Designing a minibinder against an ABM domain-containing protein

The binder covers a helical stretch of its target, an ABM domain-containing protein, along with the neighbouring loop and strand. This surface mixes small and hydrophobic residues with exposed backbone and several acidic side chains.

Target sequence: MTKTLYAEFTVKPGSEARVAEMMRELTEQVRREPGNQLFLPYTRESNPREYFVFEVYRDEAAFQEHITADYGARFNGELADHIEEDGSVLTWLQPVH

Starting minibinder, 83 residues: GSKKTKKIAKEIYEEAVEKGTKVSPFVAINGLVKLARESNKEEKKIVKKYYEKIVKEFGKKFNLKKLTYLQLRIKLLLKILSQ

The predicted pose of the binder on its target:
Amino acid sequence: MTKTLYAEFTVKPGSEARVAEMMRELTEQVRREPGNQLFLPYTRESNPREYFVFEVYRDEAAFQEHITADYGARFNGELADHIEEDGSVLTWLQPVH
Amino acid sequence: GSKKTKKIAKEIYEEAVEKGTKVSPFVAINGLVKLARESNKEEKKIVKKYYEKIVKEFGKKFNLKKLTYLQLRIKLLLKILSQ
């Protein structure tokens, strides 16, 4: 079964440009993963520091490969210093159909 | 073998401690996951020892339980180590 989730976090004032660059680089790398089906970062129109990242992976093994990637580990560690939350807030989804 | 596994795990730990940033435990645990996947039962005991050292070291500096993606990596590591 696919693994579908979205990640949310709020970028601290002053970190907007850095996080946007980090996310651009991460997006390029994640989309090259054979098991990644979608990786779609957004910010809310009402507050461009509020991120919403929609992600789909082929299966559990594909998601495990995603979280063992070195670029992801570096991103997650650095991101923690640039956001209001302690870490990304994850919500797992299932298809309606 | 076990001697090679210990050398690699020790290097991962020492590098993490040397850098000592919030990124360090993510990189270290990630490295231990990769090592654990290639380890036999005896070698996994070594990997578990160094996992415990990493958590002890960085738990003094950061609230690791609140780092969502780190906890996902830890869960994966512990699953592999239990096999």

All structures and binding outcomes here are computed, and none has been tested by experiment. Each mutant is built on, and compared with, the best design so far, called the baseline. Mutations always refer to the binder.

1. Problem: What's the likely effect of F26S with K34Y? Solution: Likely a large loss in binding. In the baseline's second helix, Phe26 rests on target Ala73, Asn76 and Gly77, while binder Lys34 forms a salt bridge with target Asp70. The mutant has no reliable bound pose. Serine offers little packing surface and tyrosine lacks the charge, so either could be responsible.

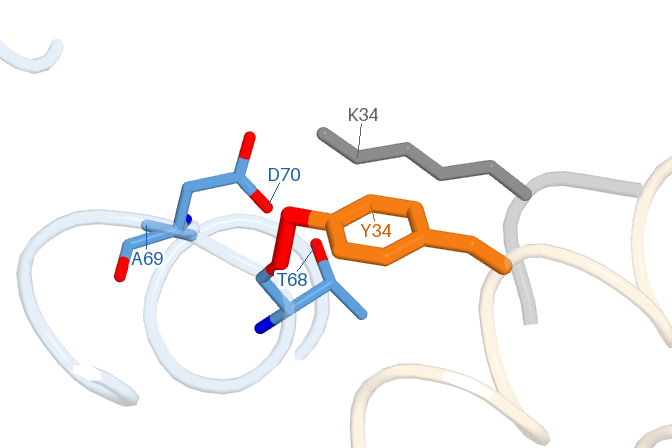
K34Y beside target Thr68, Ala69 and Asp70, with the old side chain gray, the new one orange and the target's residues blue. Here and below, any dashes link polar atoms that lie close in one sampled model; the text follows the consensus of the predictions, so the two can differ.

2. Problem: Is the K66H, L67D, L72M mutant an upgrade or a downgrade? Solution: A steep predicted downgrade. In the baseline, loop residue Lys66 pairs with target Asp86, which binder Leu67 grazes, and Leu72 in the binder's fourth helix meets target Phe63. The mutant cannot be placed with confidence. Removing a positive charge and adding a negative one near an aspartate may turn attraction into repulsion.

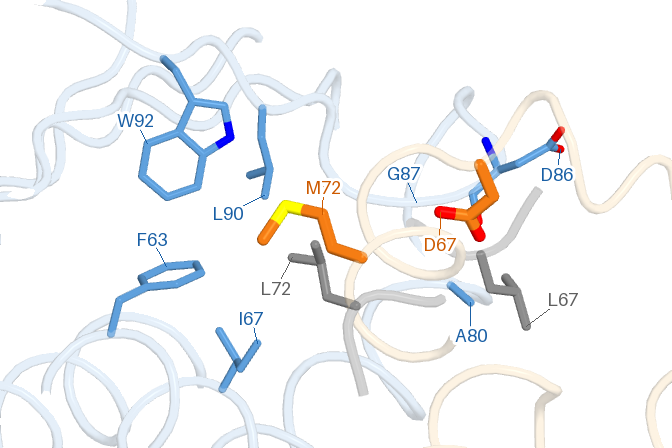
L72M and L67D with target Phe63, Ile67, Asp86 and Leu90.

3. Problem: Are R37A and L76Y likely to make the binder stickier? Solution: No, likely less sticky. Binder Arg37 forms a salt bridge with target Glu65, and binder Leu76, in the fourth helix, lies against target Gln64 and Ile67. Tyrosine may fit poorly in leucine's place, but without a dependable pose for the mutant this remains a guess.

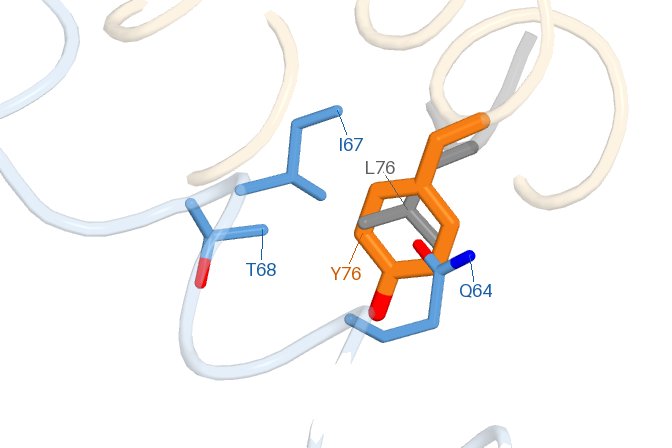
L76Y with target Gln64, Ile67 and Thr68.

4. Problem: What's the binding verdict on K22L, L76S and K79S? Solution: Unfavorable, with much weaker binding predicted. Binder Lys22 touches target Ala80 and pairs with target Asp81, while binder Lys79 only brushes target Gln64. No convincing complex emerges, perhaps because the mutant gives up both that charge pair and the hydrophobic bulk of binder Leu76.

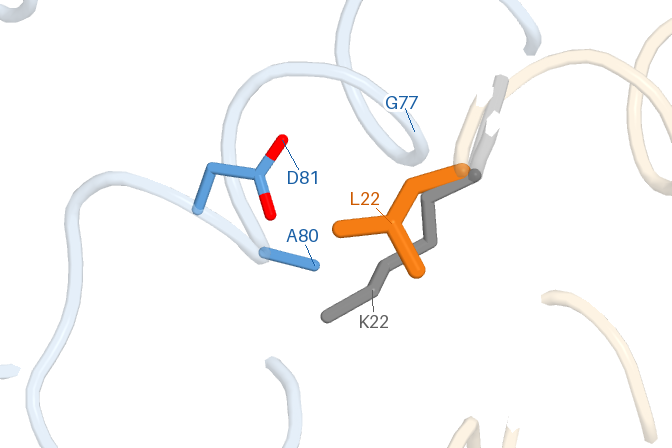
K22L, overlaid on the baseline's pose, with target Gly77, Ala80 and Asp81.

5. Problem: How would you characterise the effect of K34Q, L67K and L76F? Solution: Predicted binding suffers badly. Glutamine cannot keep binder Lys34's salt bridge to target Asp70, lysine adds charge to the binder's loop, and phenylalanine brings a rigid ring where leucine meets target Gln64 and Ile67. The mutant's placement is uncertain, and the blame cannot be divided.

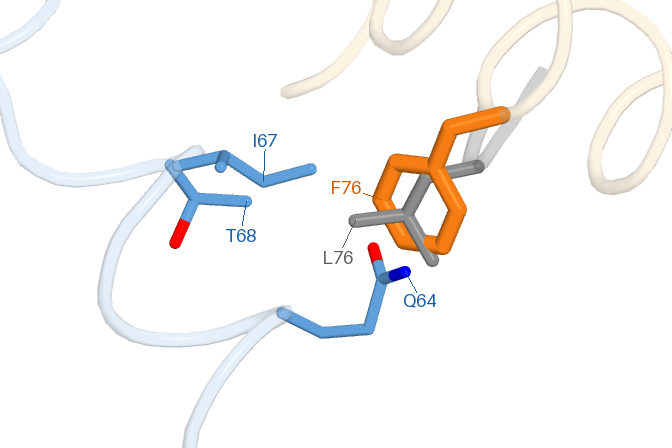
L76F with target Gln64, Ile67 and Thr68.

6. Problem: Do F26Y and L67A sacrifice binding strength or add to it? Solution: They sacrifice predicted strength. Binder Tyr26 still covers target Asn76 and Gly77 but loses Ala73, and binder Ala67 makes no lasting contact. Binder Tyr69 gains a hydrogen bond to target Glu55, while binder Arg73 loses its bond to target Asn76. The added hydroxyl may shift the ring, though the shortened loop side chain could also matter.

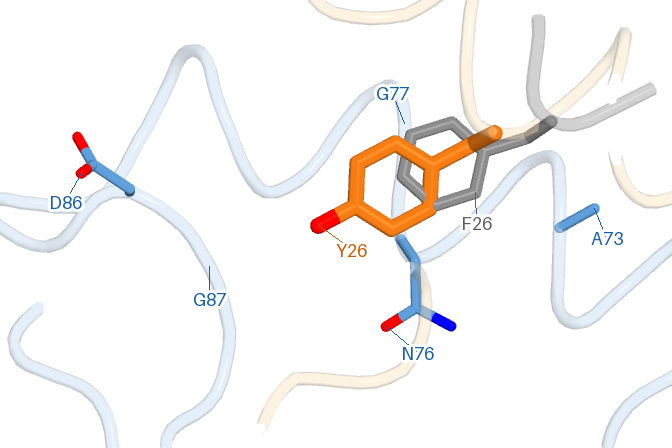
F26Y with target Ala73, Asn76 and Gly77.

7. Problem: What's the likely effect of R37M with Y51F? Solution: Likely a gain in binding. Binder Met37 trades the salt bridge to target Glu65 for a light touch on target Gln64 and Thr68. Position 51, in the binder's third helix, has no steady target contact before or after. Binder Val27 now meets target Ala73 and Arg74, and binder Lys66 reaches target Val89. Meanwhile binder Lys22 releases target Ala80 and Asp81, and binder Val23 leaves target Gly77. The binder may be seating itself better overall. This mutant replaces the starting design as the baseline.

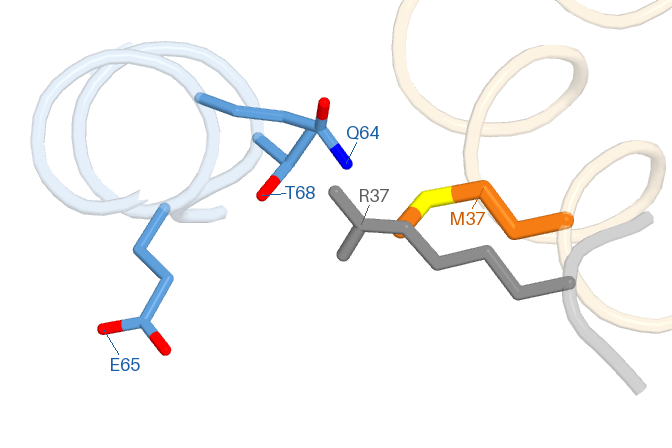
R37M with target Gln64, Glu65 and Thr68.

8. Problem: Is the S24L, F26N, T68K mutant an upgrade or a downgrade? Solution: A large downgrade in modelled binding. Binder Phe26 covers target Asn76 and Gly77, binder Ser24 skims that glycine, and binder Thr68 lightly touches target Gly87, Ser88 and Leu90. The mutant finds no trustworthy pose. Glycine leaves backbone exposed for a flat ring to cover, a job asparagine probably does poorly.

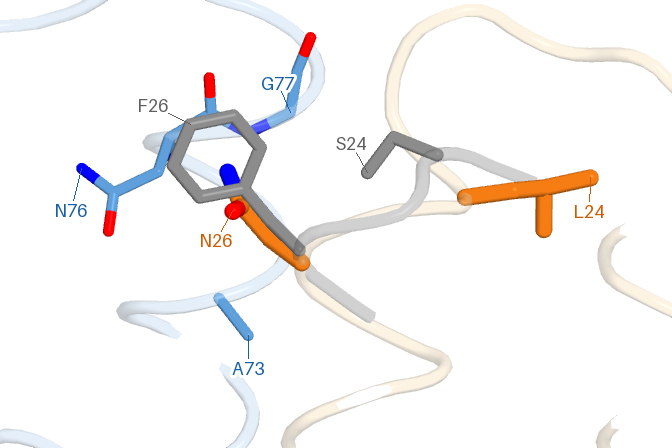
F26N and S24L, overlaid on the baseline's pose, with target Ala73, Asn76 and Gly77.

9. Problem: Are E11K and N63D likely to make the binder stickier? Solution: Yes, likely stickier. Neither position 11, in the binder's first helix, nor its loop position 63 steadily touches the target before or after, so contacts do not explain the gain. Both mutations join the baseline.

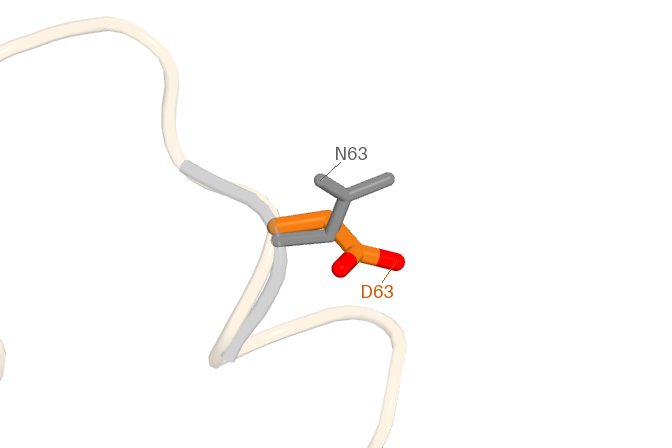
N63D, with no target residue near enough to draw.

10. Problem: What's the binding verdict on V27S with T68Y? Solution: Unfavorable, with far weaker binding expected. Binder Val27 sits against target Ala73 and Arg74, and binder Thr68 grazes target Gly87, Ser88 and Leu90. Serine may weaken the hydrophobic contact and tyrosine may crowd the target's loop, but there is no reliable pose to check either idea.

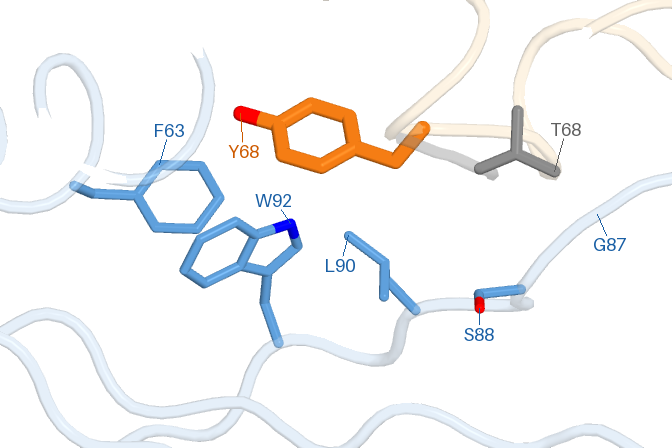
T68Y with target Gly87, Ser88, Leu90 and Trp92.

11. Problem: How would you characterise the effect of F26T and N30K? Solution: Modelled binding suffers greatly. Binder Asn30 hydrogen-bonds to target Asp70 and the backbone of target Thr68, and nestles against target Ala73. Lysine could attract the aspartate but is probably too long to reproduce this arrangement. Binder Phe26's ring is gone too, and the mutant has no well-defined placement.

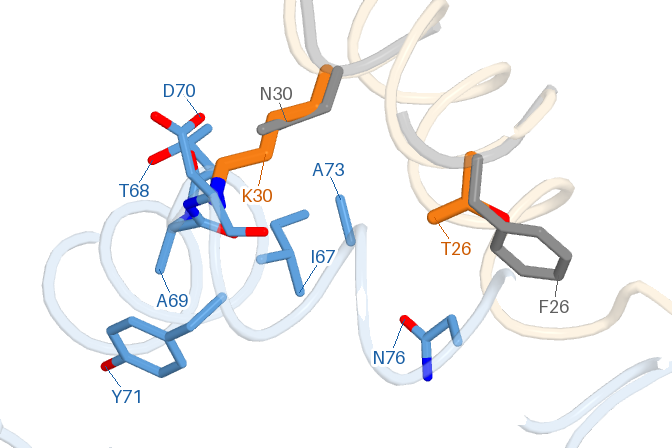
N30K and F26T, overlaid on the baseline's pose, with target Thr68, Asp70, Ala73 and Asn76.

12. Problem: Do E57R and L76E add binding strength or sacrifice it? Solution: They sacrifice a great deal of predicted strength. Binder Glu57, in the third helix, has no steady target contact, whereas binder Leu76 leans on target Gln64 and Ile67. No credible complex results. Placing a charge against isoleucine is the more obvious suspect, though it is not tested alone.

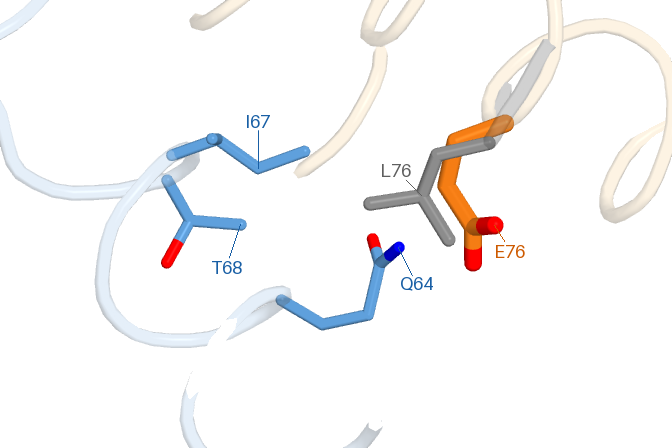
L76E with target Gln64, Ile67 and Thr68.

13. Problem: What's the likely effect of L67G, Y69M and L76E? Solution: Likely a large loss in binding. In this baseline, binder Leu67 shares a backbone hydrogen bond with target Leu90 and packs against it and target Trp92. Binder Tyr69 hydrogen-bonds to target Glu55 and His66 amid target Phe63, Ile67, Asn76 and Leu90. The mutant's pose is unresolved. Glycine may loosen the loop, methionine lacks the ring and hydroxyl, and glutamate again replaces a hydrophobic side chain.

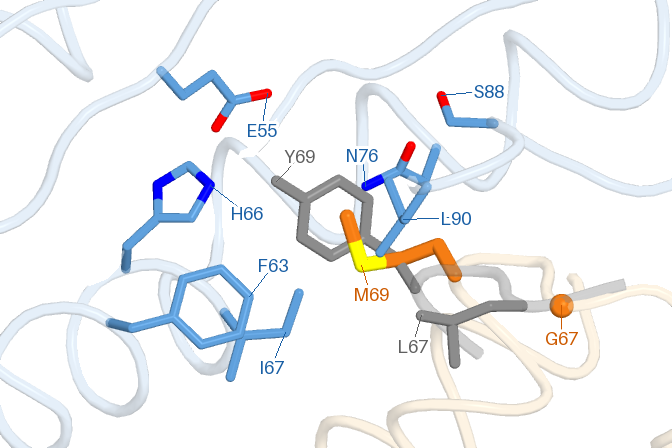
Y69M and L67G with target Glu55, Phe63, His66 and Leu90.

14. Problem: Is the K6R, P25L, Y50F mutant an upgrade or a downgrade? Solution: A predicted upgrade. These positions, in the binder's first three helices, make no steady target contact in either design. Elsewhere, binder Lys22 regains its salt bridge to target Asp81, and binder Val23 gains target Arg74 and Gly77. Binder Val27 leaves target Ala73 and Arg74, and binder Lys66 leaves target Val89. The benefit seems indirect, and replacing proline may steady the second helix. All three mutations enter the baseline.

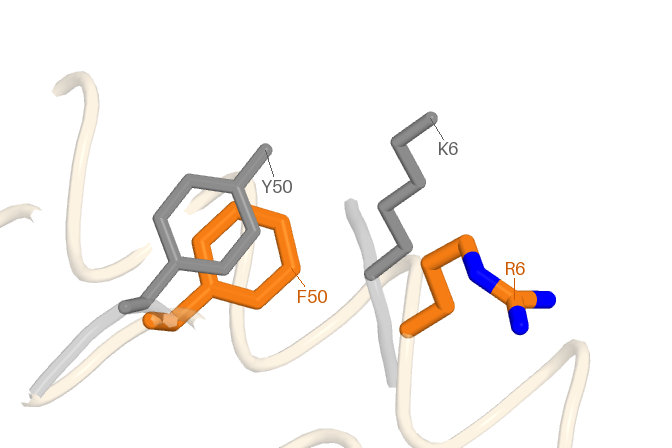
K6R and Y50F, with no target residue near enough to draw.

15. Problem: Are Y13F, R73L and L76E likely to make the binder stickier? Solution: No, likely less sticky. Binder Arg73 hydrogen-bonds to the backbone of target Ile67 and touches target Ala73, whereas leucine only rests on target Thr68. Binder Glu76 meets target Gln64, and binder position 13 stays out of contact. Binder Tyr69 takes up a bond to that same backbone but leaves target Leu90, and binder Thr68 stops packing against target Ser88. This rearrangement apparently fails to compensate.

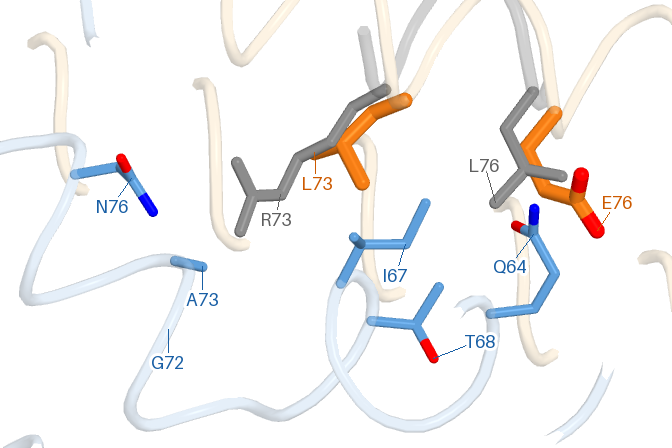
R73L and L76E with target Gln64, Ile67, Thr68 and Ala73.

16. Problem: What's the binding verdict on Y69I with R73L? Solution: Unfavorable, with weaker binding predicted. Binder Ile69 keeps tyrosine's packing against target Asn76, Ser88 and Leu90 but loses the hydrogen bond to Ser88. Binder Leu73 touches target Ile67 without bonding to its backbone. Hydrophobic contact alone seems insufficient for this pair, and the baseline stands.

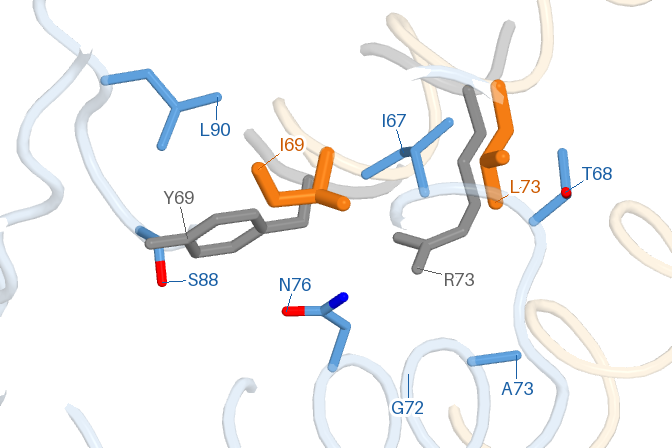
Y69I and R73L with target Ile67, Asn76, Ser88 and Leu90.

The best design is mutant 14, which carries K6R, E11K, P25L, R37M, Y50F, Y51F and N63D. It is predicted to bind far better than the start, with a confidently modelled interface.

Final sequence: GSKKTRKIAKKIYEEAVEKGTKVSLFVAINGLVKLAMESNKEEKKIVKKFFEKIVKEFGKKFDLKKLTYLQLRIKLLLKILSQ

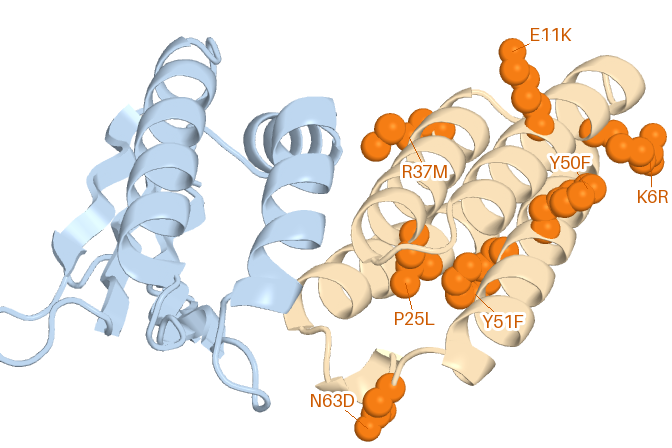
The final complex, with the target pale blue, the binder pale orange and side chains that differ from the start as orange spheres.

The predictions favor a binder that grips this target mainly through its second and fourth helices. On the second, they favor Phe26's flat ring over target Ala73, Asn76 and Gly77, with hydrophobic binder Val23 alongside. The binder's short, polar Asn30 and positive Lys34 engage target Thr68 and Asp70. On the fourth, they favor side chains that both pack and hydrogen-bond: binder Thr68 and Tyr69 at target Ser88, and binder Arg73 at target Ile67, which binder Leu72 also contacts. Binder Lys22 and Lys66 pair with target Asp81 and Glu85, although these salt bridges vary between baselines.

The predictions disfavor small polar residues at binder position 26, bulky ones at 68, purely hydrophobic ones at 69 and 73, and replacement of the leucines at 67 and 76. Every gain comes from mutations whose new side chains touch the target lightly or not at all. Because the mutations always come in groups, each single-position preference remains an inference.